The starting design is an 83-residue minibinder modeled against the preprotein translocase subunit SecB from an Acidobacteriota bacterium.

Target sequence: MVDLARIVSVVEIDSVRLCEAHCRSVHPMEIGEESYVKSSYEASVVNEPGESEPLEIEVAFRLDVSNASDQREFQAEIRAKFELSYQIPADEEFSSEELEAFADINAVFNAWPYWREWVQTSMSRMGMPVMTVPVFRVQRPASAEAPATAETEDESDESTDESSRP

Starting binder sequence: NEISEDLLELLERLEEFLEENADDEDNGVPEFEVDEDGKEVAMKVRLGSPAAMMALSVMMSLQGAGSIEAFRKLKEIIEKYRQ

All structures and binding outcomes described here are predictions from modeled complexes, and none has been measured.

The binder lays its second strand alongside a strand of the target. Backbone hydrogen bonds join binder K39, V41, M43 and V45 to target Y41, S39, V37 and S35, respectively. The binder's second helix lies next to this seam, with M53, L56, S57 and M60 against the target loop running from M131 to P134, and Q63 hydrogen bonded to the target strand. Farther along the target chain, R137 and Q139 meet the binder's N-terminus and first helix.

Each step makes one or two swaps in the working design, the best sequence so far, and is judged against it.

## Step 1: K39V and G64D

Swapping K39V in the loop before the second strand and G64D in the second helix gives weaker predicted binding. Binder K39 forms a salt bridge with target D104, and both rests against target Y41 and pairs with its backbone. Valine, short and uncharged, keeps no lasting contact. The new aspartate lies against target Q139, which the glycine only grazes. Losing the lysine is a plausible cause, but the swaps are not tested separately. Neither is kept.

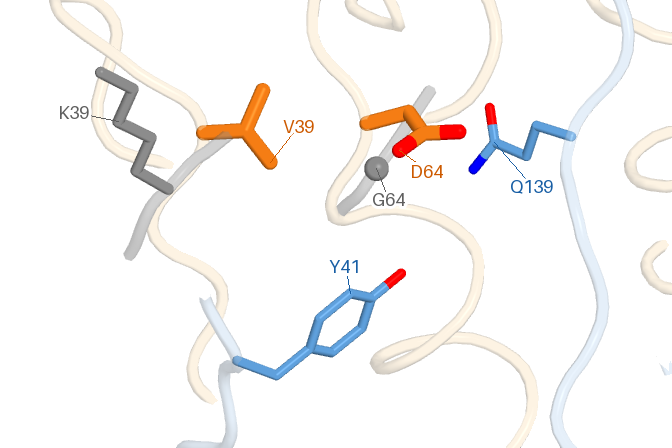
G64D and K39V near target Y41 and Q139, with the old binder laid onto the new pose, old side chains in gray, new ones in orange and target residues in blue. Dashes in these pictures mark polar contacts in a single prediction; the text goes by what most predictions agree on, which may be fewer bonds.

## Step 2: K44R

With K44R in the second strand, predicted binding is about the same. The lysine touches target A68, whereas the arginine makes a salt bridge with target E34. It also comes close to the positively charged target R72, so repulsion may cancel the attraction. The working design retains lysine.

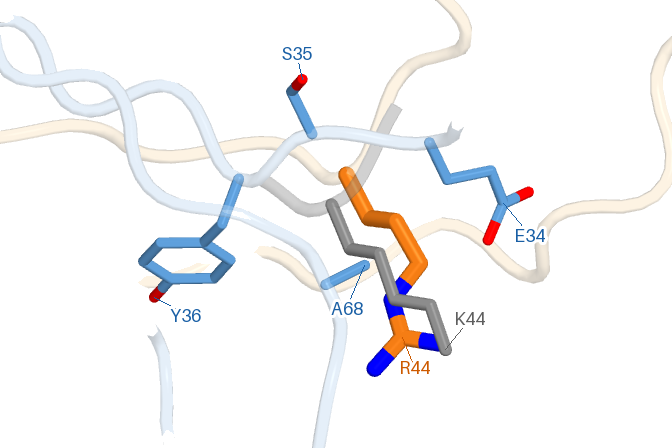
K44R with target E34, S35, Y36 and A68.

## Step 3: R46K and Q63S

The pair R46K, in the second strand, and Q63S, in the second helix, makes predicted binding far weaker. In the working design, R46 hydrogen bonds to the backbone of target G32, and Q63 to target S39 and Y41. The variant cannot be placed on the target reliably, so its contacts cannot be read. Serine has much less reach than glutamine, and lysine offers fewer hydrogen bond donors than arginine. Either change could matter, and both are discarded.

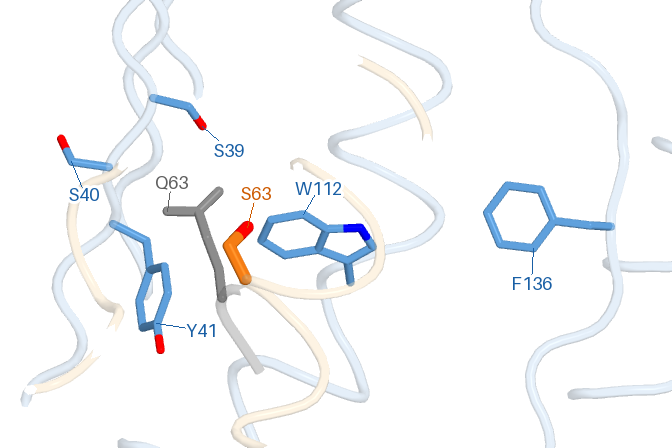
Q63S with target S39, S40, Y41, W112 and F136.

## Step 4: Q63N

Predicted binding is weaker when Q63N is made alone. Glutamine hydrogen bonds to both the backbone and the side chain of target S39. Asparagine carries the same amide on a chain one carbon shorter, and it loses those bonds, settling against target S40 and Y41 and bonding to the backbone of the latter. The length of the side chain appears to matter as well as its polarity. Q63 stays.

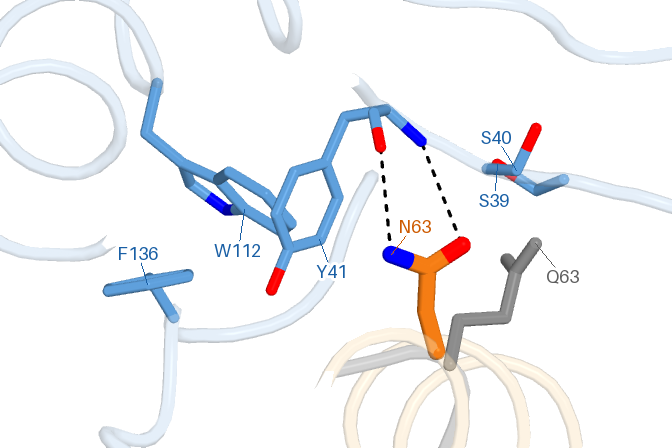
Q63N with target S39, S40, Y41, W112 and F136.

## Step 5: M43V

M43V, in the middle of the second strand, leaves predicted binding essentially unchanged. Both residues pair with target V37 through the backbone, an interaction that needs no particular side chain, and valine is well suited to strands. A few contacts elsewhere come and go without net benefit, so the swap is not adopted.

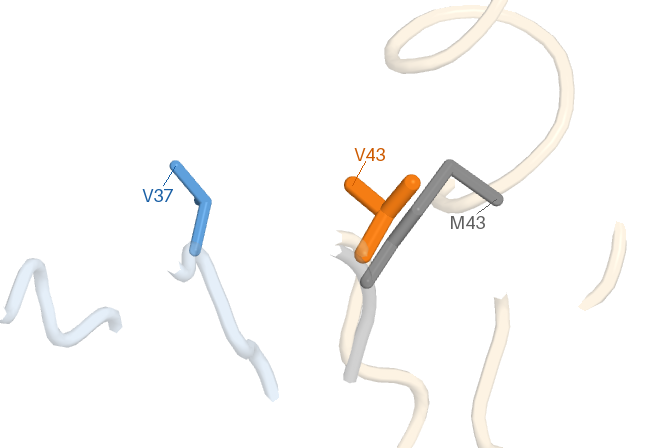
M43V beside target V37.

## Step 6: E40Q and S57N

Combining E40Q in the second strand with S57N in the second helix has little effect on predicted binding. Glutamine still lies against target K38 and S40 but, lacking a charge, gives up the salt bridge to K38. Binder S57 rests on target P134, while asparagine only brushes P134 and T132. The result suggests that this salt bridge contributes little, perhaps because water competes for such charged groups. Neither swap is carried forward.

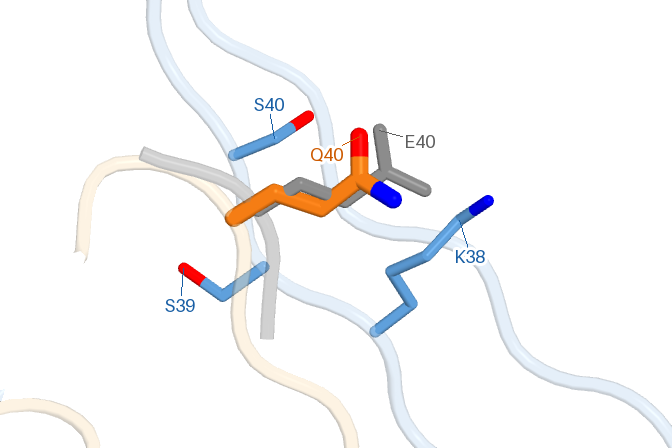
E40Q with target K38, S39 and S40.

## Step 7: L47F

After L47F, at the end of the second strand, predicted binding remains about level. Leucine touches target M29, S35 and P129. The larger ring keeps these neighbors and extends to target V37, V65 and M128, showing that this largely nonpolar patch has room for an aromatic residue. The binder's N-terminal region meanwhile loses contacts with target R137 and Q139. Added contact alone does not guarantee a gain, and the working design is unchanged.

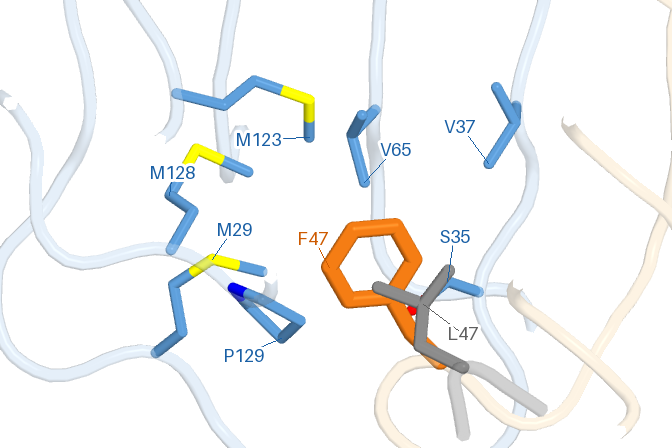
L47F among target M29, S35, V37, V65, M123, M128 and P129.

## Step 8: L56P

Placing L56P in the second helix weakens predicted binding. Leucine spans target V37 and M131, connecting the target's strand and loop. Proline reaches only M131, and the binder moves on the target. Proline also lacks the backbone NH that a helix uses for hydrogen bonding, so distortion may add to the loss of nonpolar contact. L56 is retained.

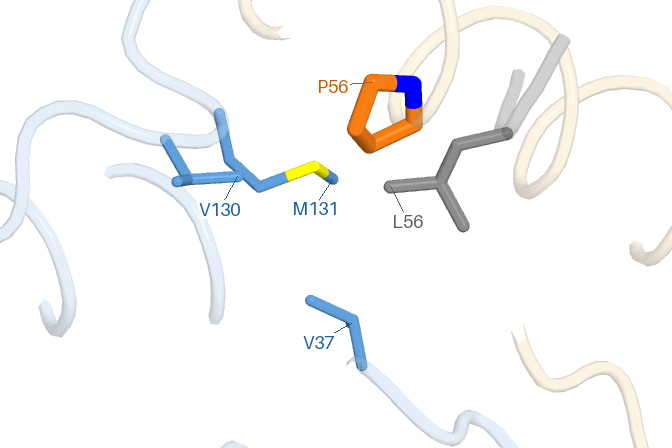
L56P with target V37, V130 and M131.

## Step 9: M60F and Q63L

Two swaps in the second helix, M60F and Q63L, together yield weaker predicted binding. Methionine contacts target S39, V133 and P134, while phenylalanine meets target L63, W112 and V133, a nonpolar setting suited to its ring. The binder's new leucine stays beside target S39 and Y41, but its side chain cannot make glutamine's hydrogen bonds. That loss echoes step 4, although this pair alone cannot assign the cause. The variant is set aside.

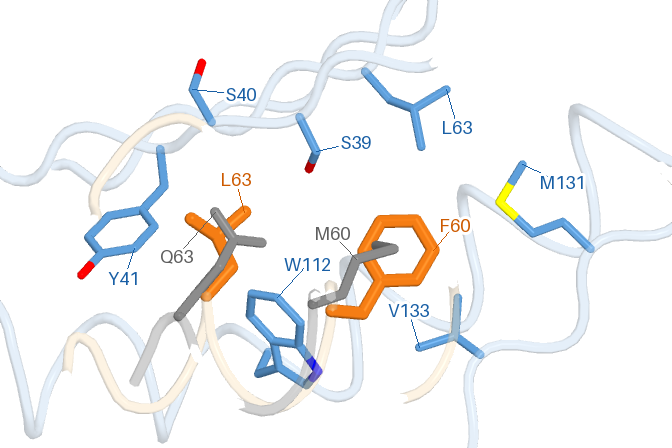
M60F and Q63L with target S39, S40, Y41, L63, W112, M131 and V133.

## Step 10: E2D

Predicted binding hardly moves with E2D, near the binder's N-terminus. The backbone of the glutamate hydrogen bonds to target Q139, whereas the aspartate has no persistent partner. Chain ends are often mobile, and this bond seems dispensable. The working design keeps E2.

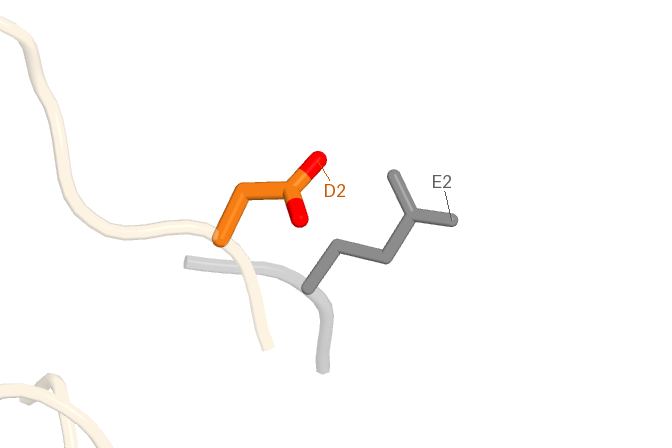
E2D, with no target residue close enough to be drawn.

## Step 11: V41L

The swap V41L in the second strand results in weaker predicted binding. Valine pairs with the backbone of target S39. Leucine loses that pairing and only skims target V37 and K38, and nearby binder K39 loses its hold on target Y41. Valine branches close to the backbone and favors an extended strand, so the longer leucine probably unsettles this end of the seam. V41 remains.

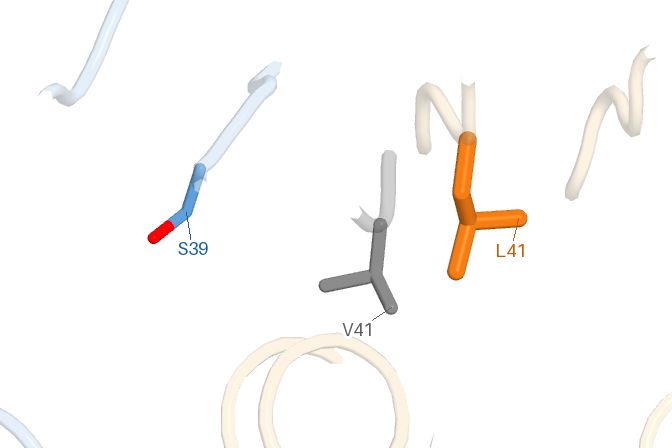
V41L beside target S39.

## Step 12: E40D and S57N

Making E40D in the second strand along with S57N in the second helix produces no clear change in predicted binding. Aspartate keeps the negative charge but touches only target S40, apparently too short to bridge to target K38. Asparagine rests on target P134, as serine does. As in step 6, the salt bridge disappears at little evident cost. Neither swap is taken up.

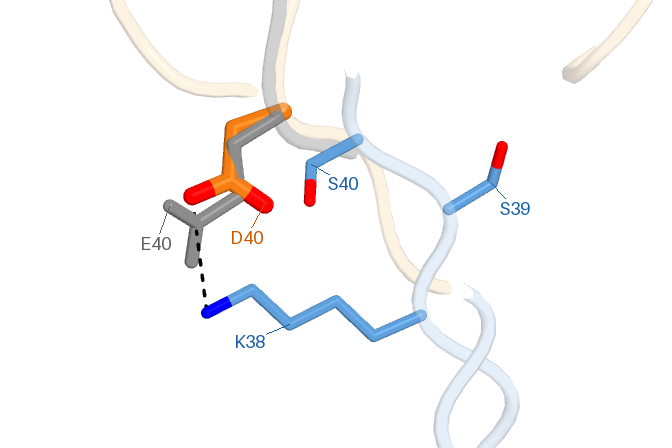
E40D with target K38, S39 and S40.

## Step 13: E31Q and E40D

When E31Q in the first strand accompanies E40D, predicted binding is weaker. The aspartate again touches target S40 and misses target K38. Binder position 31 makes only glancing contact with target Y36, before and after. Since E40D is tolerated in step 12, suspicion falls on E31Q or on the combination, but the contacts do not explain the decline. Both swaps are dropped.

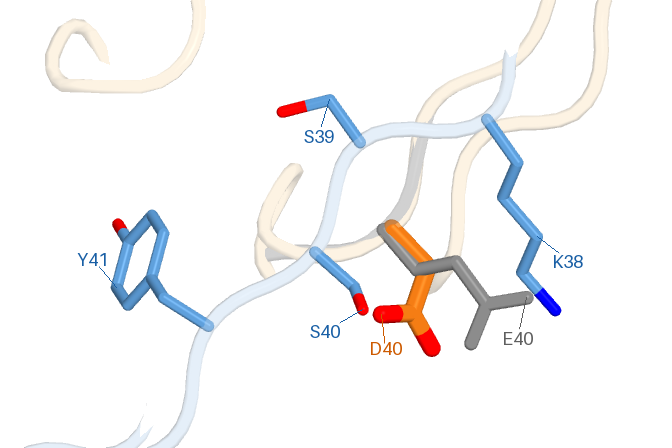
E40D with target K38, S39, S40 and Y41.

## Step 14: M60F

On its own, M60F makes predicted binding far stronger. The binder shifts, and position 60 leaves target S39, V133 and P134 for a pocket formed by target M131 and the helical residues W112, W115, R116 and V119. A rigid aromatic ring suits these tryptophans and nonpolar surfaces, and burying it probably drives the gain. Binder L10 also picks up target F136, while N-terminal contacts with target R137 and Q139 are lost.

Step 9 differs from this variant only by Q63L, so that swap is what turns a large predicted gain into a loss. The M60F variant, with Q63 intact, becomes the working design.

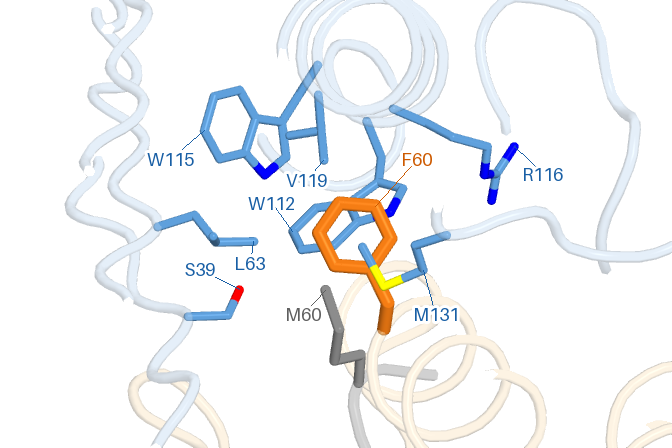
M60F with target S39, L63, W112, W115, R116, V119 and M131.

## Step 15: Q63R

Introducing Q63R into the second helix leaves predicted binding far weaker. In the working design, glutamine hydrogen bonds to target S39 and fits against target Y41 and W112. Arginine keeps only the contact with Y41. The binder is displaced, and its K39 no longer rests against target Y41 and D104. A long, charged side chain seems unable to fit where the neutral amide does. Q63 is kept.

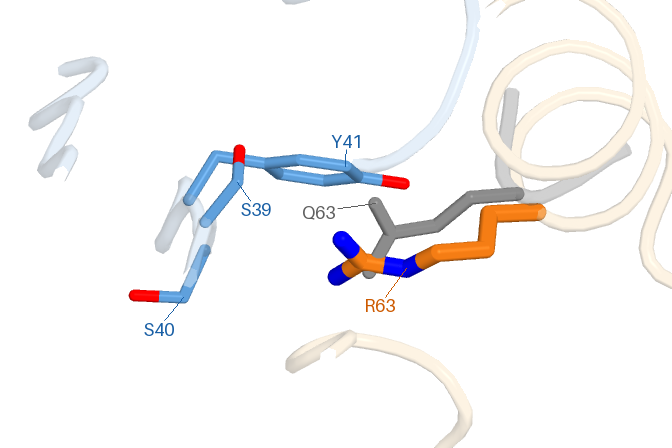
Q63R near target S39, S40 and Y41, with the old binder laid onto the new pose.

## Step 16: L47Y and G66Q

With L47Y at the end of the second strand and G66Q in the loop after the second helix, predicted binding is stronger. In the working design, L47 touches just target S35. Tyrosine covers target M29, V37, M128 and P129 and hydrogen bonds to the backbone of P129, using a polar capacity that the phenylalanine of step 7 lacks. Where glycine has no regular contact, glutamine lies against target I105 and bonds to its backbone. Both additions could help, and their shares cannot be separated. Both enter the working design.

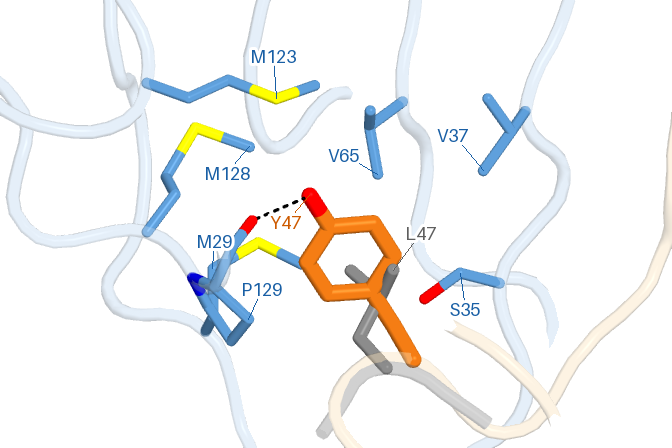
L47Y among target M29, S35, V37, V65, M123, M128 and P129.

## What the target favors

The best design overall carries L47Y, M60F and G66Q. Its interface is modeled with confidence, and its predicted binding is far stronger than that of the starting design.

Final binder sequence: NEISEDLLELLERLEEFLEENADDEDNGVPEFEVDEDGKEVAMKVRYGSPAAMMALSVMFSLQGAQSIEAFRKLKEIIEKYRQ

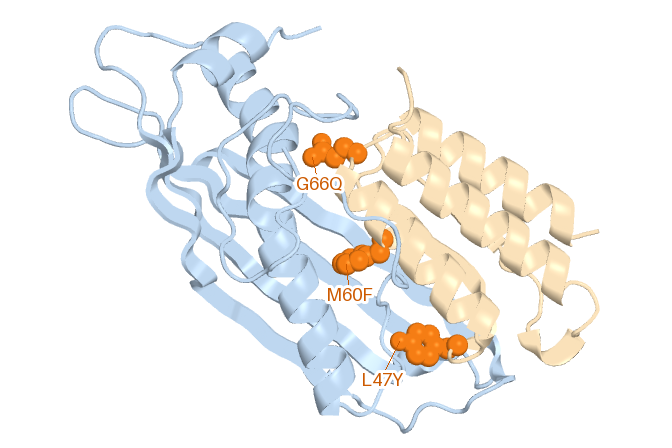
The whole final complex, with the target in pale blue, the binder in pale orange and side chains that differ from the start as orange spheres.

The predictions favor a binder strand paired with target S35 through Y41, with valine at binder position 41 and probably lysine at 39, facing target D104. Beside that seam, they favor an aromatic ring at binder position 60 in the pocket lined by target W112 and W115, leucine at 56 across target V37 and M131, and glutamine at 63 to hydrogen bond with target S39. Tyrosine at 47 and glutamine at 66, supported only as a pair, extend the interface to target P129 and I105.

The tested swaps at binder positions 2, 43 and 44 make little predicted difference, nor do those at 40 and 57 when made together. The changes to avoid are proline within the second helix, leucine at 41, and a shorter, nonpolar or positively charged replacement for Q63.